# Nanobody variants against an Enterobacteriaceae molecular chaperone

Target chaperone, possibly a single domain: MNIRRLSLHITVMLIGALLFCKQIQAATYVNQTRLIVTEQSREVSFSIVNEGDAPVLMQLWSDRGTLLERPEIIKMPFIITPPVFRLEGGKSRAIRLQLVGHTQDLVADRESIFWLNALEVPQKPNANNNRNVLQMAFRTRIKLLYRPAATANTTIEDAVKALRTVITSSGVKLENRSPLHISLLSVTLAGGRTLSSLPNEGTLAPFSDMEIPLSHVESLAAVTWIDDFGVAHVNRF

Starting nanobody: QLQLVESGGGLVQAGGSMRLSCAASRNIEDYPVGWHRQAPGKQRELVAKILNNLYEYADSVKGRFTISRDNTKNTVYLQMNSLKVEDTAVYYCAAYIVGLRKFYWGQGTQVTVSS

Predicted complex (target, then binder):
Amino acid sequence: MNIRRLSLHITVMLIGALLFCKQIQAATYVNQTRLIVTEQSREVSFSIVNEGDAPVLMQLWSDRGTLLERPEIIKMPFIITPPVFRLEGGKSRAIRLQLVGHTQDLVADRESIFWLNALEVPQKPNANNNRNVLQMAFRTRIKLLYRPAATANTTIEDAVKALRTVITSSGVKLENRSPLHISLLSVTLAGGRTLSSLPNEGTLAPFSDMEIPLSHVESLAAVTWIDDFGVAHVNRF
Amino acid sequence: QLQLVESGGGLVQAGGSMRLSCAASRNIEDYPVGWHRQAPGKQRELVAKILNNLYEYADSVKGRFTISRDNTKNTVYLQMNSLKVEDTAVYYCAAYIVGLRKFYWGQGTQVTVSS
Repeated sequence: MNIRRLSLHITVMLIGALLFCKQIQAATYVNQTRLIVTEQSREVSFSIVNEGDAPVLMQLWSDRGTLLERPEIIKMPFIITPPVFRLEGGKSRAIRLQLVGHTQDLVADRESIFWLNALEVPQKPNANNNRNVLQMAFRTRIKLLYRPAATANTTIEDAVKALRTVITSSGVKLENRSPLHISLLSVTLAGGRTLSSLPNEGTLAPFSDMEIPLSHVESLAAVTWIDDFGVAHVNRF
Repeated sequence: QLQLVESGGGLVQAGGSMRLSCAASRNIEDYPVGWHRQAPGKQRELVAKILNNLYEYADSVKGRFTISRDNTKNTVYLQMNSLKVEDTAVYYCAAYIVGLRKFYWGQGTQVTVSS
């Protein structure tokens, strides 16, 4: 074996070893992909699960999703209990989110969207602070949907079945004719191509349109959507 | 590992009632849980599912079947009333684990509705 072939084998083994290095990932997850609070129930429960080995600090809060607005005066209509806690490795914590007080600022004829944020902060190493340790915080962000009584007779499946599509000069438009937000993972074009990079991260607001630009205009064959339970479904047109 | 064990299946006459139970090996209070069924020669289909205060039923069972849970026993129930021959199937309990994007399934329990 000449030196060049030996060097190549060593390089391949080193690359293989690097590919087996641990990926930096969040240790926790929220056990639901969206939270649905109805006017009647006024409360929802969910859990944060720590599947990692090490404890983390969890911080939870809600917002309206506008990073461009100054929301410091706008009070959220929710209380989260507990809002801050330590979560040991292998443990989970039940969280309560409650709709508080009178919600006079919320529209009564359609679903309102908010967001739950869950920030995972790993604990610092103990007496080993002198070591070079990369410490990262991970934020999980899920939809927090408020449904007033007027929306009680519309299911998310009904809303999706009422979707209409319109071909435009620059692409295709999806029309949501329902009082609910529709969460889309992807759309499938008539030619079979699937698009998963959608406007507004696939969120189609009540009584609103989503315009999907296409370089070659064609009709939609289907959408892949997420129900209230976090399960994906296909709706064909 | 989450394990789901169904029970309560058997033979019943059309028009009768039956209650299925799904016992979970750990707390599933705020997890999406549901019942599915698979009739001979057909694909597995959703029957009912529950999450917090949300319920969903297949059109074919609305008004006849009721899903419920007892969180103190980590158990989900399917009360089946006004049973029809077409309800004959293997019934499966399932829980959706969001972080894994994966369903956990029980082994199933046979329900046979005789005319």

The site combines target strands and loops. The binder's CDR1 meets target N31, Q32 and the strand from S45 to S47. CDR2 lies against target I36 and F229, near acidic D227 and E157, while CDR3 reaches target T33 and V231.

Residues are numbered sequentially along each chain, without an antibody numbering scheme. All structures and binding effects here are computed, and none has been measured. The starting nanobody is the first lead.

## 1. D30→F and V98→I

Together, D30→F and V98→I give a predicted loss. In the current lead, D30 hydrogen-bonds to target N31, Q32, F46 and S47, and V98 rests against target N31 and T33. The variant cannot be placed reliably, and neither change can be blamed alone.

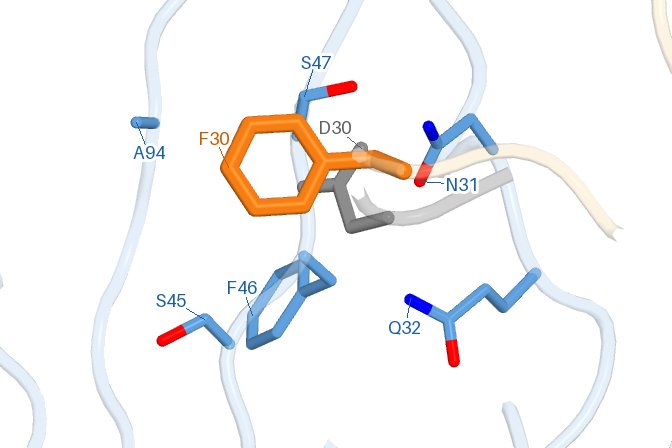
Close-up of D30→F near target N31, Q32 and S45 to S47, with the old side chain gray, the new one orange and target residues blue. In every panel, a dashed line is a polar contact in that particular model; the text counts only contacts that most of the models share.

## 2. K49→W and L51→H

Pairing K49→W with L51→H brings a large predicted loss. K49 forms a salt bridge with target D227, L51 contacts target Q32, and both lie against target F229. The new binding geometry is uncertain, but removing the charge and reshaping the surface against that ring probably both hurt.

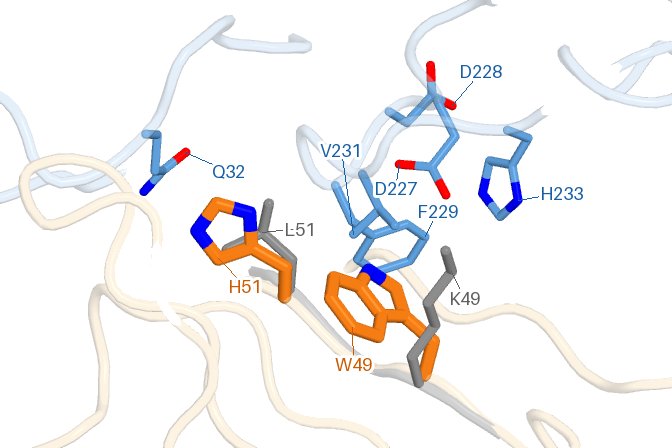
K49→W and L51→H, overlaid on the earlier pose, near target Q32, D227 and F229.

## 3. P32→D and Y96→D

A large predicted loss follows P32→D with Y96→D. P32 sits against target F229, and Y96 grazes target F229 to V231. No dependable pose emerges, plausibly because carboxylates are costly to strip of water beside this nonpolar patch.

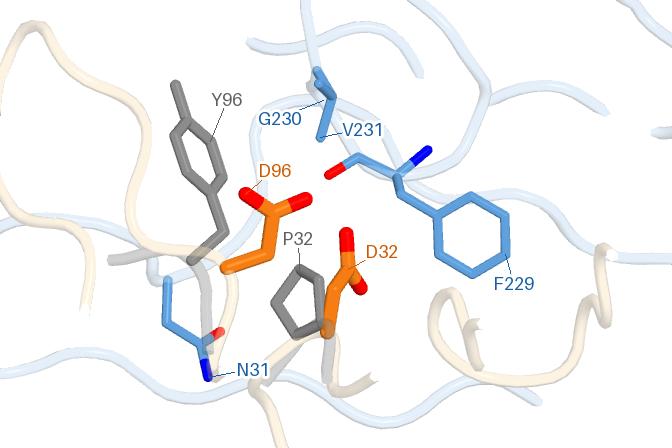
P32→D and Y96→D, overlaid on the earlier pose, near target N31 and F229 to V231.

## 4. D30→T and N52→M

With D30→T and N52→M, the predicted loss is large. N52 hydrogen-bonds to target Q32 and the backbone of target S45, beside the bonds made by D30. Methionine cannot replace those amide interactions, and threonine branches near the backbone. Either could matter, though the variant's contacts are unresolved.

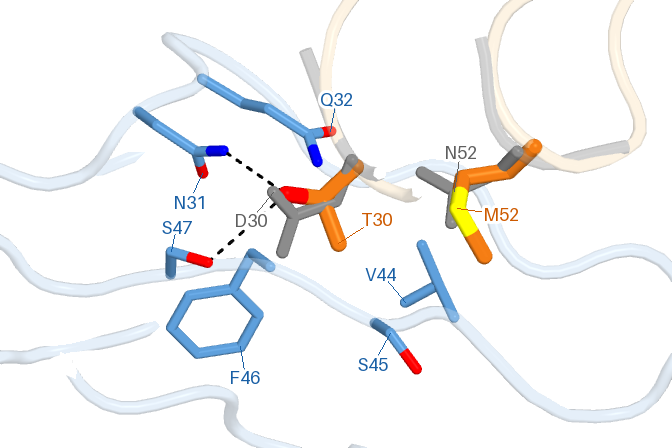
D30→T and N52→M beside target N31, Q32 and V44 to S47.

## 5. Y31→I and I50→V

Y31→I and I50→V yield a predicted gain, and both enter the current lead. Y31 lay against target N31, which I31 only brushes, while position 50 stays at the edge of target F229. Binder N52 also loses its hydrogen bond to target Q32. These contacts do not explain the gain.

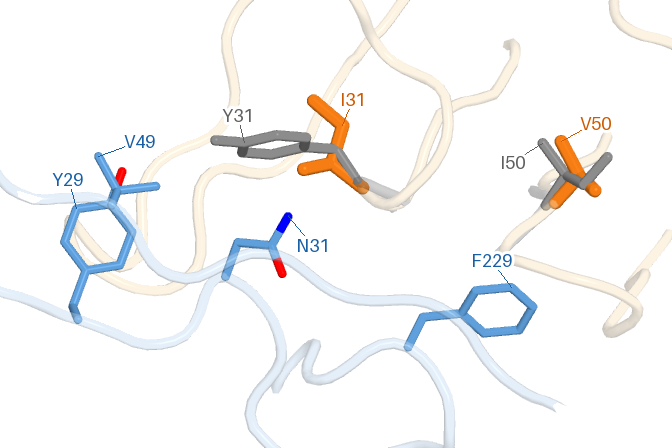
Y31→I and I50→V with target Y29, N31 and F229.

## 6. D30→F

On its own, D30→F leaves predicted binding about level, so the lead keeps D30. The ring gives up hydrogen bonds to target N31, Q32 and S47 but lies along target S45 to S47 and A94, and binder N52 regains its bond to target Q32. Broader packing may offset the missing polar contacts.

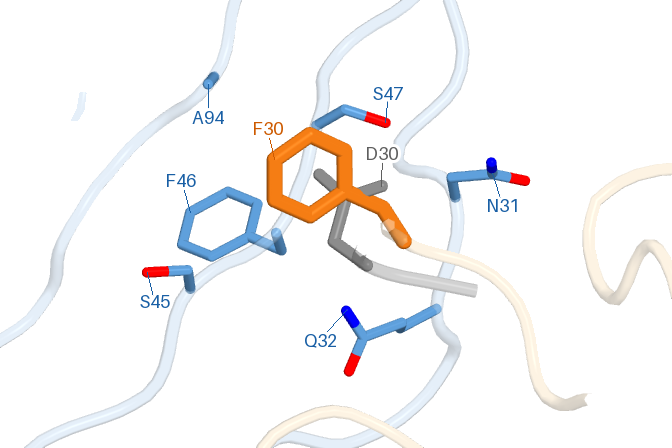
D30→F beside target N31, Q32, S45 to S47 and A94.

## 7. L51→Y

The single change L51→Y causes a large predicted loss. Leucine fits against target Q32 and F229, whereas the tyrosine variant has no reliable placement. The space probably cannot take a longer, rigid side chain with a polar tip.

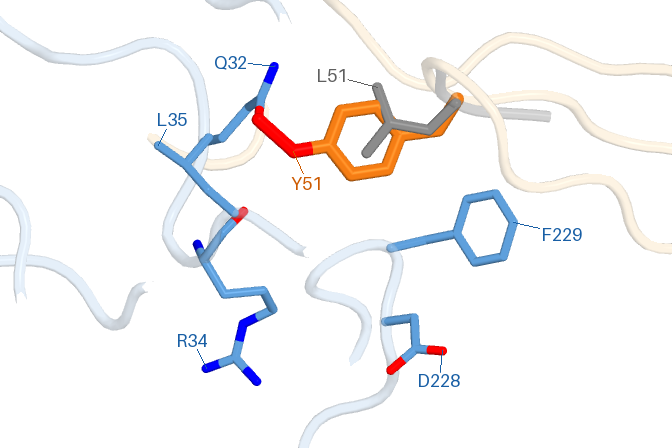
L51→Y among target Q32, R34, L35 and F229.

## 8. D30→I and L54→V

Combining D30→I and L54→V produces a large predicted loss. Isoleucine cannot make D30's side-chain hydrogen bonds, and valine may fall short of target I36 and F229, which L54 reaches. Without a trustworthy pose, both explanations remain tentative.

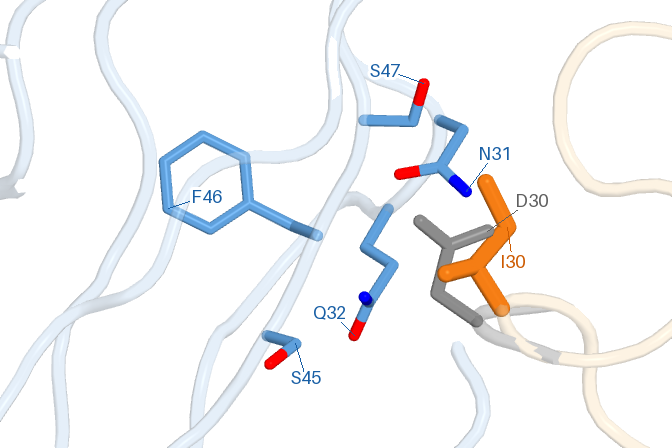
D30→I near target N31, Q32 and S45 to S47.

## 9. G99→R

G99→R earns a predicted gain and joins the current lead. In CDR3, glycine hardly reaches target Y29, but arginine lies against it and forms a salt bridge with target E51. Binder N52 also adds a hydrogen bond to target S45. A side chain here appears to engage previously unused surface.

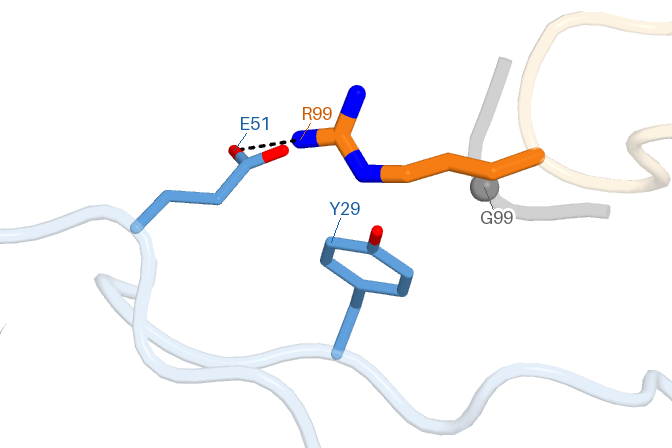
G99→R with target Y29 and E51.

## 10. R99→N

Predicted binding is essentially unchanged by R99→N, and R99 stays. Asparagine keeps the contact with target Y29 without the salt bridge to target E51, suggesting that covering the ring matters more than pairing charges.

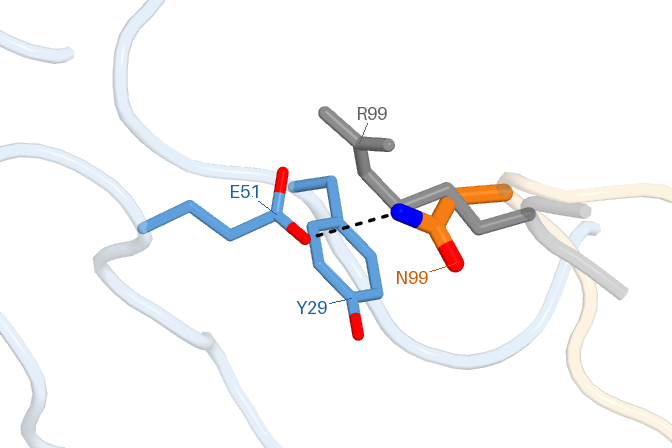
R99→N with target Y29 and E51.

## 11. D30→H and E56→K

D30→H plus E56→K gives a predicted gain, making this design the current lead. H30 retains backbone hydrogen bonds to target N31 and Q32, still bonds to target S47, and extends the packing to target A94. Binder N52 trades its added bond to target S45 for one to target Q32.

E56 sat near the like charges of target E157 and D227, whereas K56 forms a salt bridge with E157. Relieving that repulsion is a likely contribution, although this design does not separate the changes.

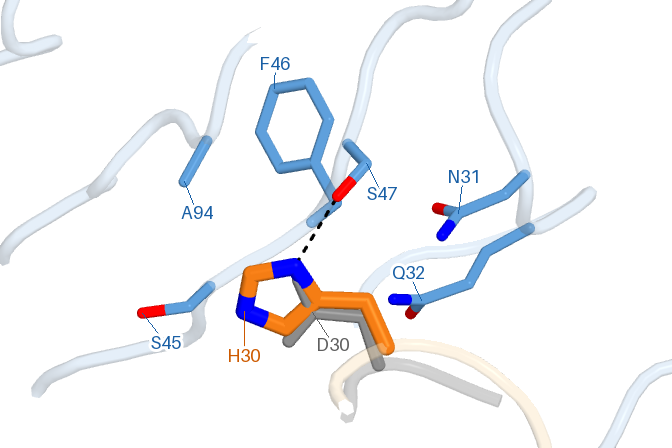
D30→H beside target N31, Q32, S45 to S47 and A94.

## 12. Y55→L

Y55→L makes no appreciable predicted difference and is not kept. Both residues only skim target F229, consistent with a peripheral position.

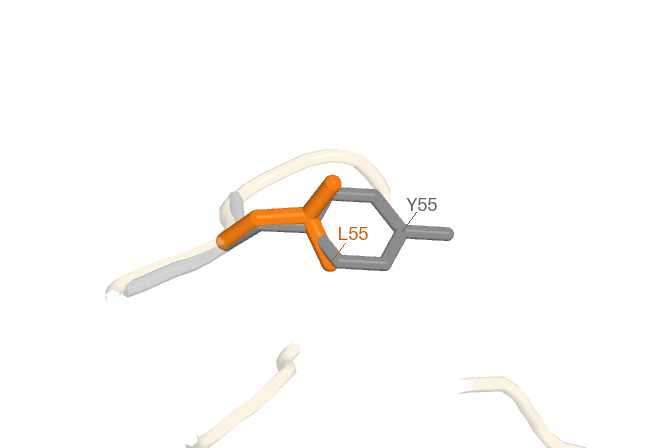
Y55→L, with no target residue close enough to draw.

## 13. H30→F and I31→N

The design with H30→F and I31→N is predicted to roughly match the current lead, which stands. F30 covers the same target surface as histidine but loses hydrogen bonds to target Q32 and S47, and binder N52 loses its bond to target Q32. Position 31 remains marginal. Those bonds seem dispensable when a ring supplies the packing.

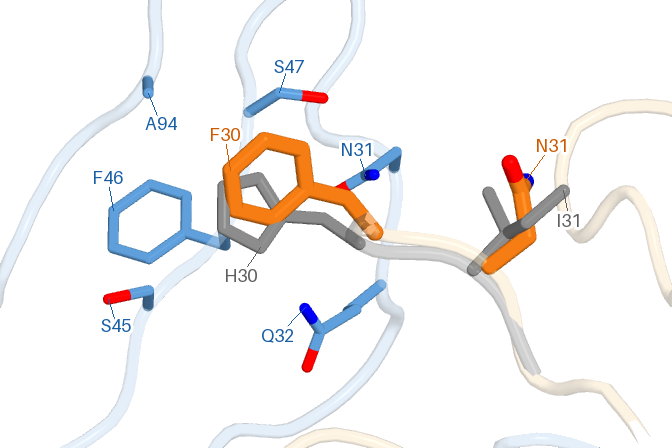
H30→F and I31→N near target N31, Q32, S45 to S47 and A94.

## 14. R99→S

R99→S results in a predicted loss. Serine holds neither target Y29 nor E51, and binder H30 loses its backbone bond to target N31. Since asparagine is tolerated, insufficient reach is a likelier cause than missing charge.

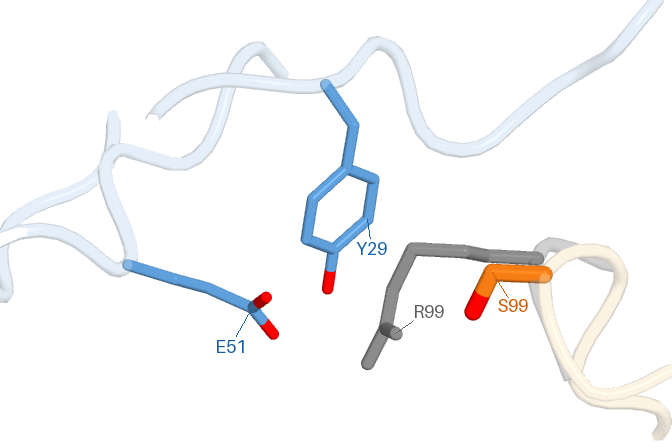
R99→S with target Y29 and E51.

## 15. N53→Y and L54→V

For N53→Y with L54→V, the result is a large predicted loss. N53 touches target S41, and L54 nestles against target I36, D228 and F229. The replacements cannot be positioned with confidence. L54→V also appears in design 8, which casts suspicion on it without isolating it.

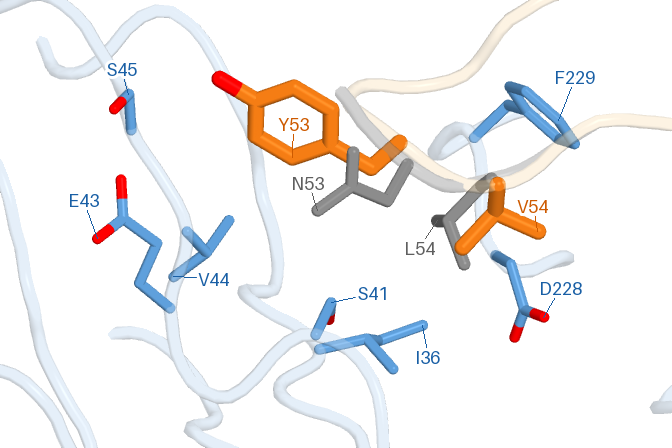
N53→Y and L54→V, overlaid on the earlier pose, near target I36, S41, D228 and F229.

## 16. K56→W

A predicted loss accompanies K56→W. Tryptophan preserves contact with target F229 but gives up the packing and salt bridge with target E157. This supports a role for positive charge that bulk does not fill.

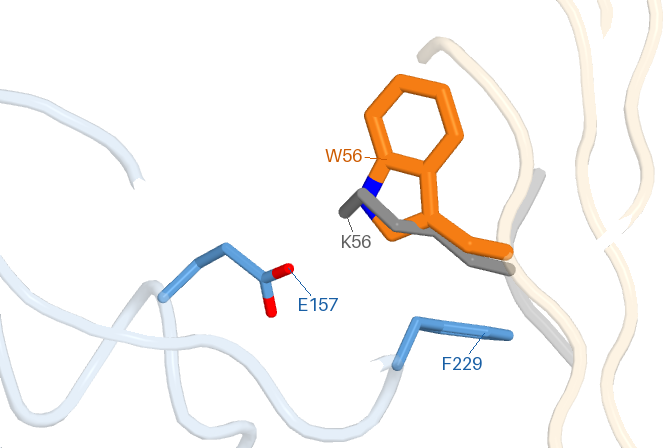
K56→W with target E157 and F229.

## 17. V50→Y and K56→D

V50→Y and K56→D lead to a predicted loss. Position 50 still only grazes target F229, while D56 puts a like charge beside target E157. Binder E29 and I31 gain contacts with target N31, and H30 loses packing against target S47. Repulsion is the simplest reading, though Y50 may contribute.

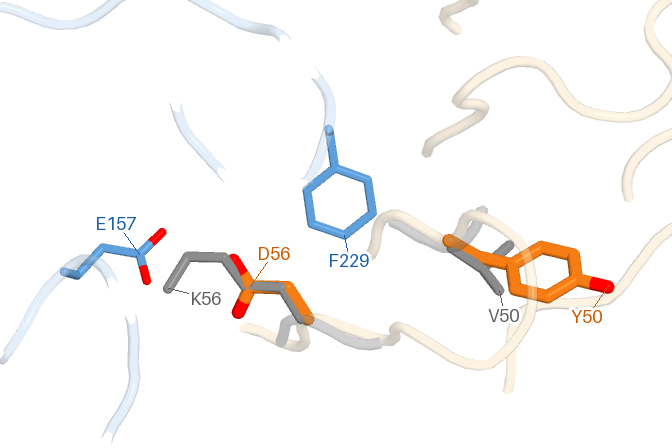
V50→Y and K56→D with target E157 and F229.

## The best design

Design 11 ranks highest, with a large predicted gain over the start and a confidently modelled interface. It carries D30→H, Y31→I, I50→V, E56→K and G99→R.

Final sequence: QLQLVESGGGLVQAGGSMRLSCAASRNIEHIPVGWHRQAPGKQRELVAKVLNNLYKYADSVKGRFTISRDNTKNTVYLQMNSLKVEDTAVYYCAAYIVRLRKFYWGQGTQVTVSS

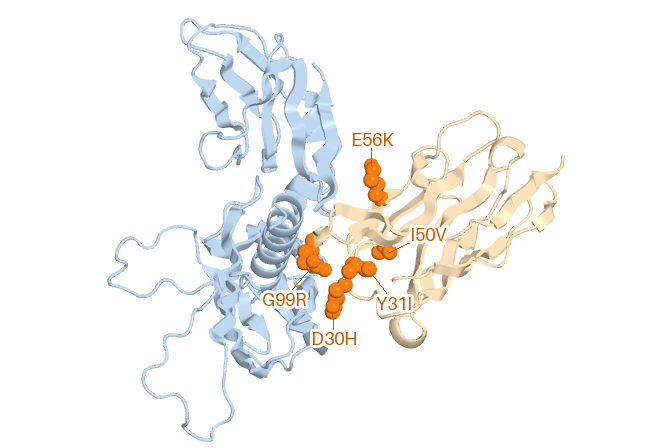
The whole final complex, with the target pale blue, the binder pale orange and side chains that differ from the start as orange spheres.

## What this target wants

The predictions favor a close fit around target F229, supplied by binder P32, K49, L51 and L54. The evidence is most direct for leucine at 51, since the others change only in pairs. Nearby, they favor positive side chains, with K49 facing target D227 and K56 facing target E157.

Binder position 30 accepts aspartate's hydrogen bonds, phenylalanine's packing or histidine's mixture of both. Position 99 does best with a side chain that reaches target Y29, such as arginine or asparagine. Positions 31 and 55 appear more permissive.

The predictions argue against tyrosine at 51, serine or glycine at 99, and tryptophan or an acid at 56. On the weaker evidence of paired changes, they also disfavor β-branched residues at 30, a shorter side chain at 54, and new acids beside target F229 and V231.